# Editing a minibinder against a bacterial RimI-like acetylase

The target is a bacterial protein annotated as a ribosomal protein S18 acetylase RimI-like enzyme, possibly one domain of it. The site combines its N-terminal segment, an arginine-bearing loop and neighbouring helices.

Target sequence: MTIKSTNNSPEIRRATEADVRSLVSFNQRMAWETEQKELDESVLLRGVSAVLSSSDRGFYLVAEAEGEVVASLMVTYEWSDWRNGFFWWIQSVYVVPSCRRQGLYQQLYSKVQTLGAAAGAIGFRLYVEKENQVAQKTYQALGMKMCDYDMYEAMATNSSQKND

Starting binder, 69 residues: MSPIDEFVEAFREAIEEHGPEHVSFFLLPNEDGSVTAFFEGDEGYPMAAVKVTPEEAEEVLARVERILQ

The two are predicted to dock like this:
Amino acid sequence: MTIKSTNNSPEIRRATEADVRSLVSFNQRMAWETEQKELDESVLLRGVSAVLSSSDRGFYLVAEAEGEVVASLMVTYEWSDWRNGFFWWIQSVYVVPSCRRQGLYQQLYSKVQTLGAAAGAIGFRLYVEKENQVAQKTYQALGMKMCDYDMYEAMATNSSQKND
Amino acid sequence: MSPIDEFVEAFREAIEEHGPEHVSFFLLPNEDGSVTAFFEGDEGYPMAAVKVTPEEAEEVLARVERILQ
Repeated sequence: MTIKSTNNSPEIRRATEADVRSLVSFNQRMAWETEQKELDESVLLRGVSAVLSSSDRGFYLVAEAEGEVVASLMVTYEWSDWRNGFFWWIQSVYVVPSCRRQGLYQQLYSKVQTLGAAAGAIGFRLYVEKENQVAQKTYQALGMKMCDYDMYEAMATNSSQKND
Repeated sequence: MSPIDEFVEAFREAIEEHGPEHVSFFLLPNEDGSVTAFFEGDEGYPMAAVKVTPEEAEEVLARVERILQ
């Protein structure tokens, strides 16, 4: 029971504009499940659409099973002038609960690596919560390592909004 | 300790902690001819993985099956 065959294996493909509703839904569900955060739907819709309409921002992959989209991830790009190339960032990974335990995350990850190699990506990066030891071990076993850098951020101030 | 040994030990620990009905093992053939052995829990995220040759994948499978007995 813990060793699976690939009956009705999902097809992994690049997302198109036909997938917008699924992608918006998956990002809302992921944010809630992982951070208890409610995303503004109109902002998210525009953000997802912007990625789908412009190759410069990145792209999504989806897994489709029996005519339904059941998993997704996003890739975005970071230029490295020191390496004369792009890092690919893996983001926004979600698998619907009913399709978990079928290896879809690994299949999506492996597809990103195949596409990145073909495109000449110099490497792959992702965020992992500092307290998530299981995920950290998984990515180490996949050949990733913790970067030498900490990440710091400051949000941009929008002068058109009141922030009190 | 080899990457395969580390993987198999991680699998044993996952089975002990979560139970065999909550851990799923997979072999994923890659386009370059290698195989990724991995397992995941109920949430559908890989808990560990190792990239191996097809011959090494047979070894991994045999060791995993022994743990499940």

All structures and binding outcomes here are computed predictions, and none comes from an experiment.

At the start, the binder's first strand runs beside target Thr2 to Lys4, its second crosses Gly103 and Gln106, and the following loop meets Arg101 and Tyr105. Each candidate is compared with the reference, the best design so far.

## E40Q

What happens when binder Glu40, in the second strand, loses its charge? Predicted binding is improved, and E40Q enters the reference. Glu40 lies against target Arg101 and hydrogen-bonds to the backbone of Arg101 and Gly103, whereas Gln40 bonds to that of Arg100 and Gly103. An amide can donate as well as accept hydrogen bonds, which may suit this loop. Backbone bonds also form from binder Leu27, Gly44 and Ala49 to target Lys4, Arg100 and Ala141, respectively.

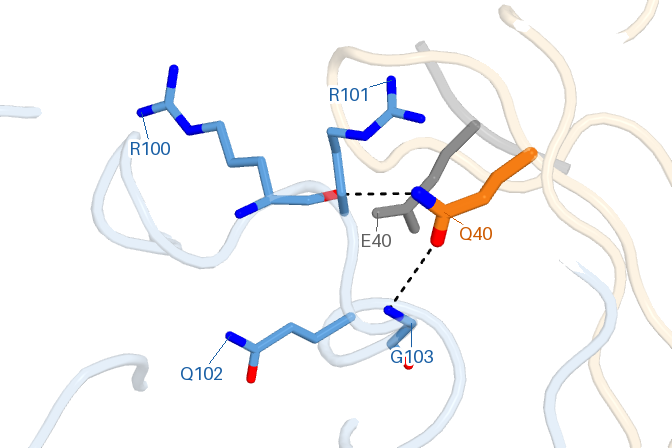
E40Q is shown with the old side chain in gray, the new in orange, and target Arg100 to Gly103 in blue. Each close-up shows one of several predicted models, with close polar atoms joined by dashes; only those that persist from model to model count as bonds in the text.

## P46W

Can tryptophan replace Pro46 in the binder's loop? This edit greatly reduces predicted binding. Pro46 nestles against target Tyr105, Gln106 and Leu142, but the candidate cannot be placed reliably, so its contacts are unknown. Excess bulk or the loss of proline's rigidity could be responsible.

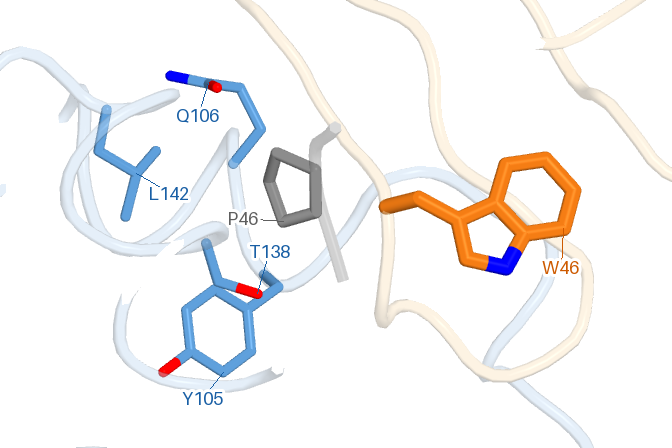
P46W is laid onto the earlier design's pose, beside target Tyr105, Gln106, Thr138 and Leu142.

## N30E

How does glutamate fare at binder position 30, in the first strand? It improves predicted binding, so the reference now carries E40Q+N30E. Asn30 only grazes target Ser110, while Glu30 hydrogen-bonds to it. The longer side chain probably brings an acceptor within reach of the hydroxyl.

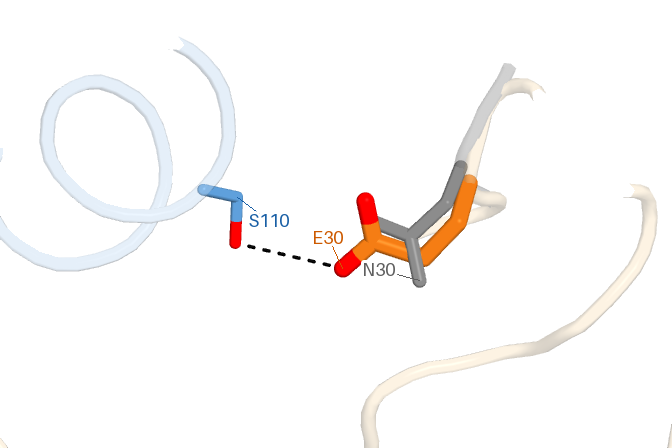
N30E is shown beside target Ser110.

## P29E

What does glutamate do at the neighbouring binder Pro29? Predicted binding is essentially unchanged, and proline stays. Pro29 brushes target Thr6 and Asn7, and Glu29 finds no lasting partner, suggesting that this position contributes little.

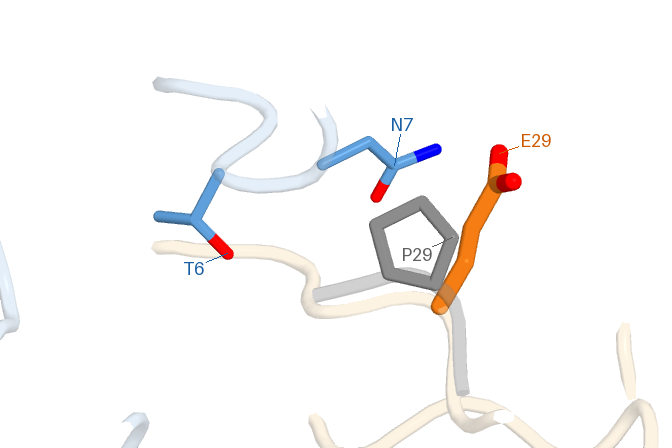
P29E is shown near target Thr6 and Asn7.

## F38V

Can valine stand in for Phe38 in the binder's second strand? Predicted binding is sharply reduced. Phe38 covers target Gly103 and Gln106, while Val38 reaches only Gln106. New contacts from binder Phe26 to target Arg101 and binder Leu28 to target Gln106 do not compensate. Glycine has no side chain, so it likely leaves room that a broad ring fills well.

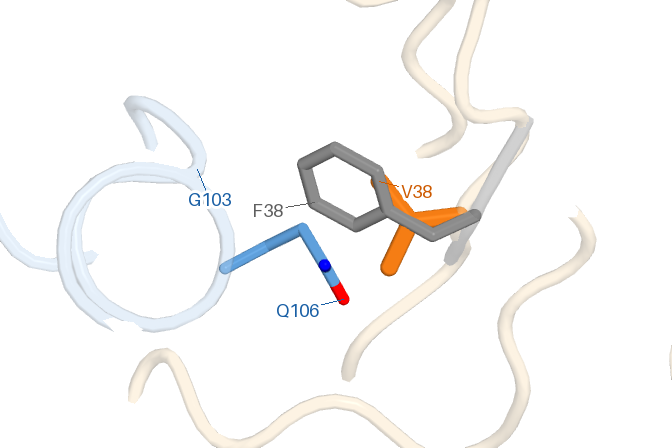
F38V is shown with target Gly103 and Gln106.

## F38L

What about leucine at the same position? Here too, predicted binding is greatly reduced, and Phe38 is kept. The ring's contacts with target Gly103 and Gln106 give way to an uncertain binding arrangement. Together with valine, this suggests that hydrophobicity is insufficient without the ring's size or flatness.

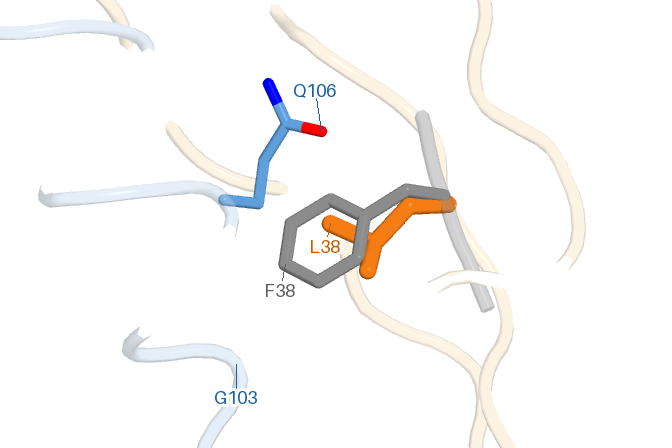
F38L is shown with target Gly103 and Gln106.

## F26V

What follows from putting valine at Phe26, in the binder's first strand? The result is a large reduction in predicted binding. Phe26 rests against target Lys4, Thr6, Gln102 and Gly103, but Val26 merely skims Lys4 and Thr6. Hydrogen bonds appear from binder Ser24 to target Arg101 and between the backbones of binder Leu27 and target Thr6. They apparently cannot replace a ring spanning the N-terminal segment and the loop.

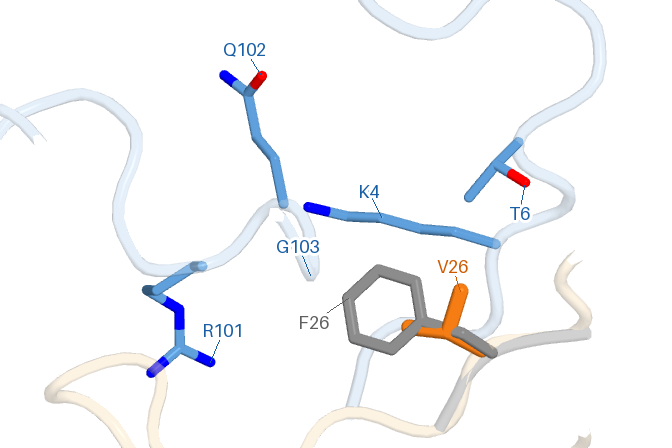
F26V is shown among target Lys4, Thr6, Arg101, Gln102 and Gly103.

## S24V

How does valine perform at binder Ser24, earlier in that strand? Predicted binding is reduced, and the edit is dropped. Ser24 hardly meets target Thr2, whereas Val24 sits against Thr2 and Lys4. The added contact does not explain the loss, though a polar group may be preferable so near target Arg101.

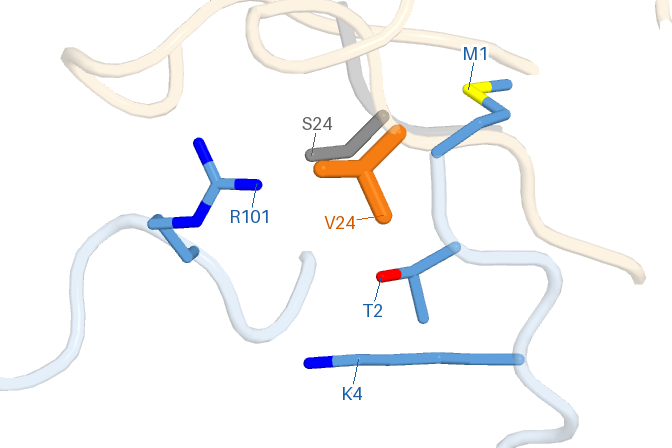
S24V is shown with target Met1, Thr2, Lys4 and Arg101.

## S24D

And if binder Ser24 becomes aspartate? Predicted binding is improved, making E40Q+N30E+S24D the reference. In place of serine's faint contact with target Thr2, Asp24 forms a salt bridge with Arg101. Charge pairing, which neither serine nor valine offers, is the likely benefit.

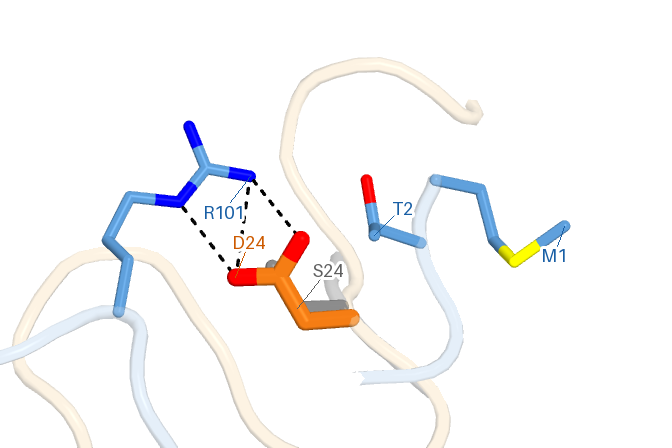
S24D is shown with target Met1, Thr2 and Arg101.

## L28K

What is the effect of lysine at Leu28, in the binder's first strand? It reduces predicted binding substantially. Leu28 leans on target Gln107; Lys28 keeps that contact and adds Thr6, which binder Phe26 also touches. However, binder Glu30 loses its hydrogen bond to target Ser110. That loss, or the cost of partly burying a charge, may account for the drop.

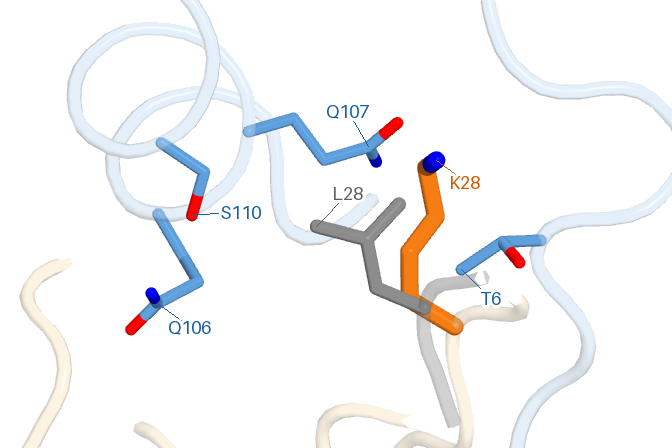
L28K is shown with target Thr6, Gln106, Gln107 and Ser110.

## A49R

What does arginine bring to Ala49, in the binder's third strand? The candidate shows reduced predicted binding and is set aside. Ala49 lightly touches target Gln106 and Ala141, while Arg49 lies against Leu142 and hydrogen-bonds to its backbone. These contacts leave the result unexplained, although confining a long, charged side chain can be costly.

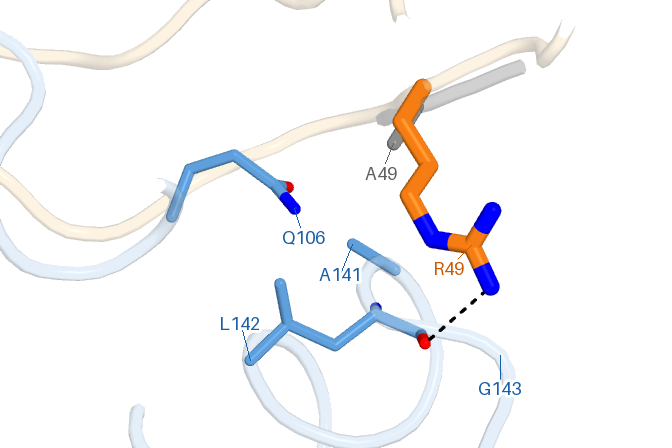
A49R is shown with target Gln106, Ala141, Leu142 and Gly143.

## E30S

Can serine do the job of binder Glu30? With this edit, predicted binding is reduced. The hydrogen bond to target Ser110 disappears, and Ser30 makes only a glancing contact with Thr114. Binder Glu31 also loses its salt bridge with target Lys111, although binder Leu28 gains contact with target Thr6. Serine is probably too short here.

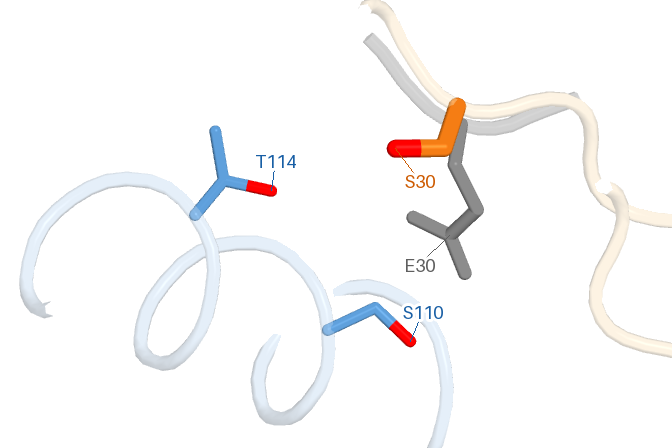
E30S is shown with target Ser110 and Thr114.

## E30K

How does the longer lysine compare there? Predicted binding is again reduced, so Glu30 remains. Lys30 brushes target Ser110 and Thr114 without glutamate's hydrogen bond, and binder Leu28 again meets target Thr6. Asparagine, serine and lysine all lack that bond, suggesting a need for both reach and an acceptor.

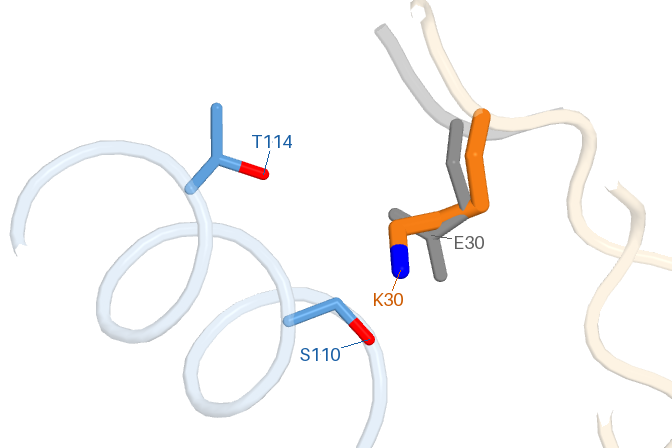
E30K is shown with target Ser110 and Thr114.

## F26S

What if binder Phe26 becomes a small, polar serine? Predicted binding is heavily reduced. The ring's contacts with target Lys4, Gln102 and Gly103 shrink to a light touch on Lys4. Elsewhere, binder Thr36 meets target Gln106, and binder Gln40 settles against target Arg101 and bonds to its backbone. As with valine, the missing ring seems to outweigh such gains.

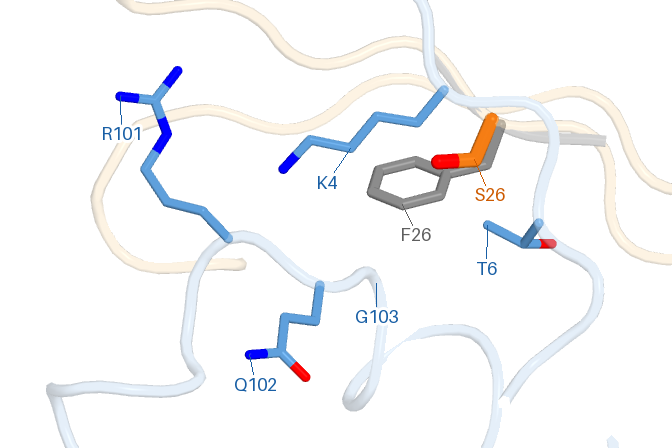
F26S is shown among target Lys4, Thr6, Arg101, Gln102 and Gly103.

## Q40E

What happens if binder position 40 returns to glutamate in the current reference? The reversal reduces predicted binding, and Gln40 stays. Glutamine bonds to the backbone of target Arg100 and Gly103, while glutamate retains only the Gly103 bond. This fits the idea that the amide's donor group matters, even beside positively charged arginines.

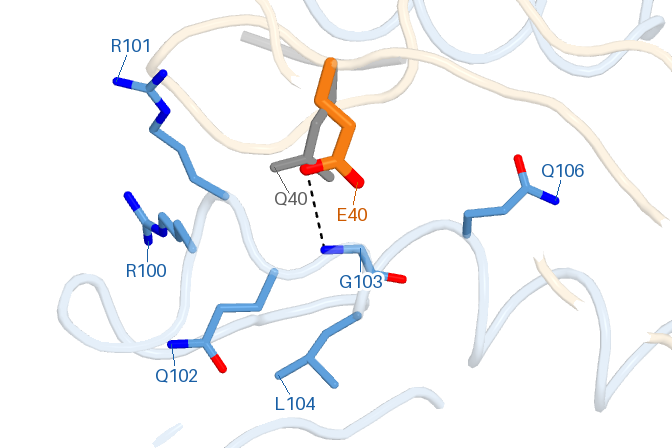
Q40E is shown with target Arg100 to Leu104 and Gln106.

## E21Q

Does the charge on Glu21, in a binder loop, matter? Predicted binding is about unchanged with glutamine, and the reference stands. Both residues hydrogen-bond to target Arg101 through their own backbone, which probably explains the tolerance. Target Thr6 gains a contact with binder Phe26 and a bond to binder Leu27's backbone, without evident benefit.

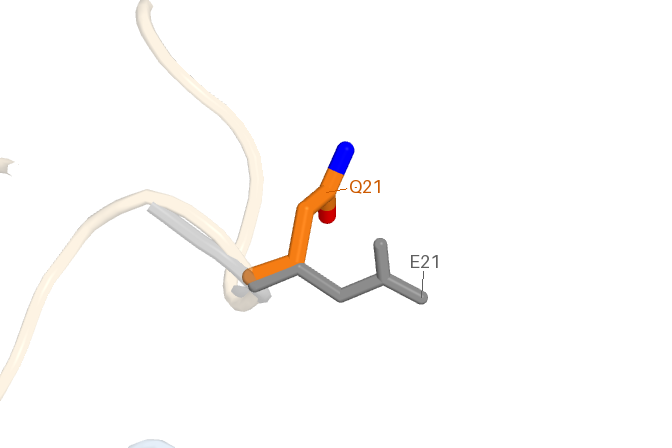
E21Q is shown with no target residue close enough to be drawn.

## L61D

How does aspartate fare at Leu61, in the binder's second helix? It leaves predicted binding reduced and is not adopted. Leu61 presses against target Ile3, while Asp61 has no consistent target contact. A short, charged side chain is likely a poor partner for isoleucine's hydrocarbon surface.

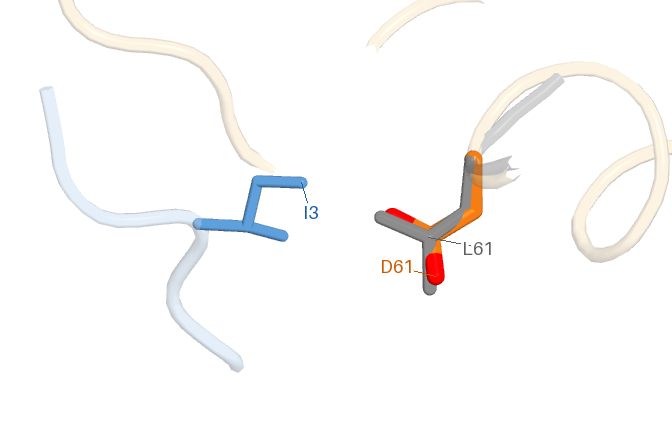
L61D is shown with target Ile3.

## E21A

What if binder Glu21 is trimmed to alanine? Predicted binding is effectively unchanged, and Glu21 is retained. Ala21 preserves the backbone hydrogen bond to target Arg101. As with glutamine, the side chain appears to matter little.

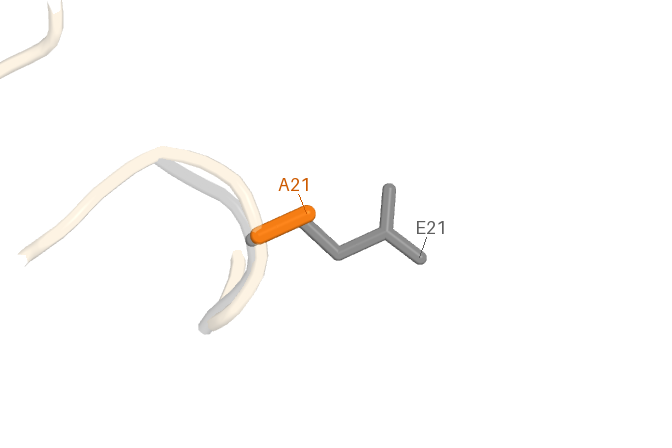
E21A is shown with no target residue close enough to be drawn.

## The final design

The best design carries E40Q+N30E+S24D. Its predicted binding is greatly improved over the start, and its interface is modelled with confidence.

Final binder: MSPIDEFVEAFREAIEEHGPEHVDFFLLPEEDGSVTAFFQGDEGYPMAAVKVTPEEAEEVLARVERILQ

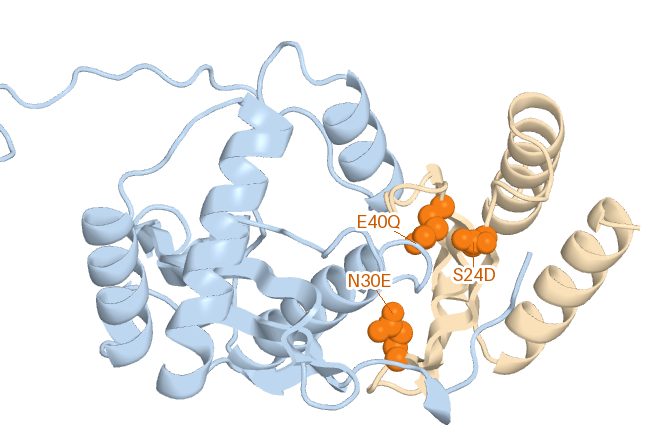
The final complex shows the target in pale blue, the binder in pale orange, and side chains that differ from the start as orange spheres.

## What this target wants from a binder

The predictions favor phenylalanine at binder positions 26 and 38, both meeting target Gly103, with Phe26 also reaching Lys4 and Gln102, and Phe38 reaching Gln106. Around these rings, they favor binder Pro46 against target Tyr105, Gln106 and Leu142, and leucines at binder positions 28 and 61 against target Gln107 and Ile3.

The preferred polar groups each have a specific partner: binder Asp24 pairs with target Arg101, binder Glu30 bonds to target Ser110, and neutral binder Gln40 bonds to the target backbone at Arg100 and Gly103. Binder positions 21 and 29 tolerate the edits tried.

The predictions argue against shrinking either phenylalanine, putting tryptophan at 46, or introducing lysine at 28, arginine at 49 or aspartate at 61. They also disfavor valine at 24, serine or lysine at 30, and glutamate at 40. Extra contact alone does not ensure better predicted binding; the side chain's shape and chemistry need to suit the patch it meets.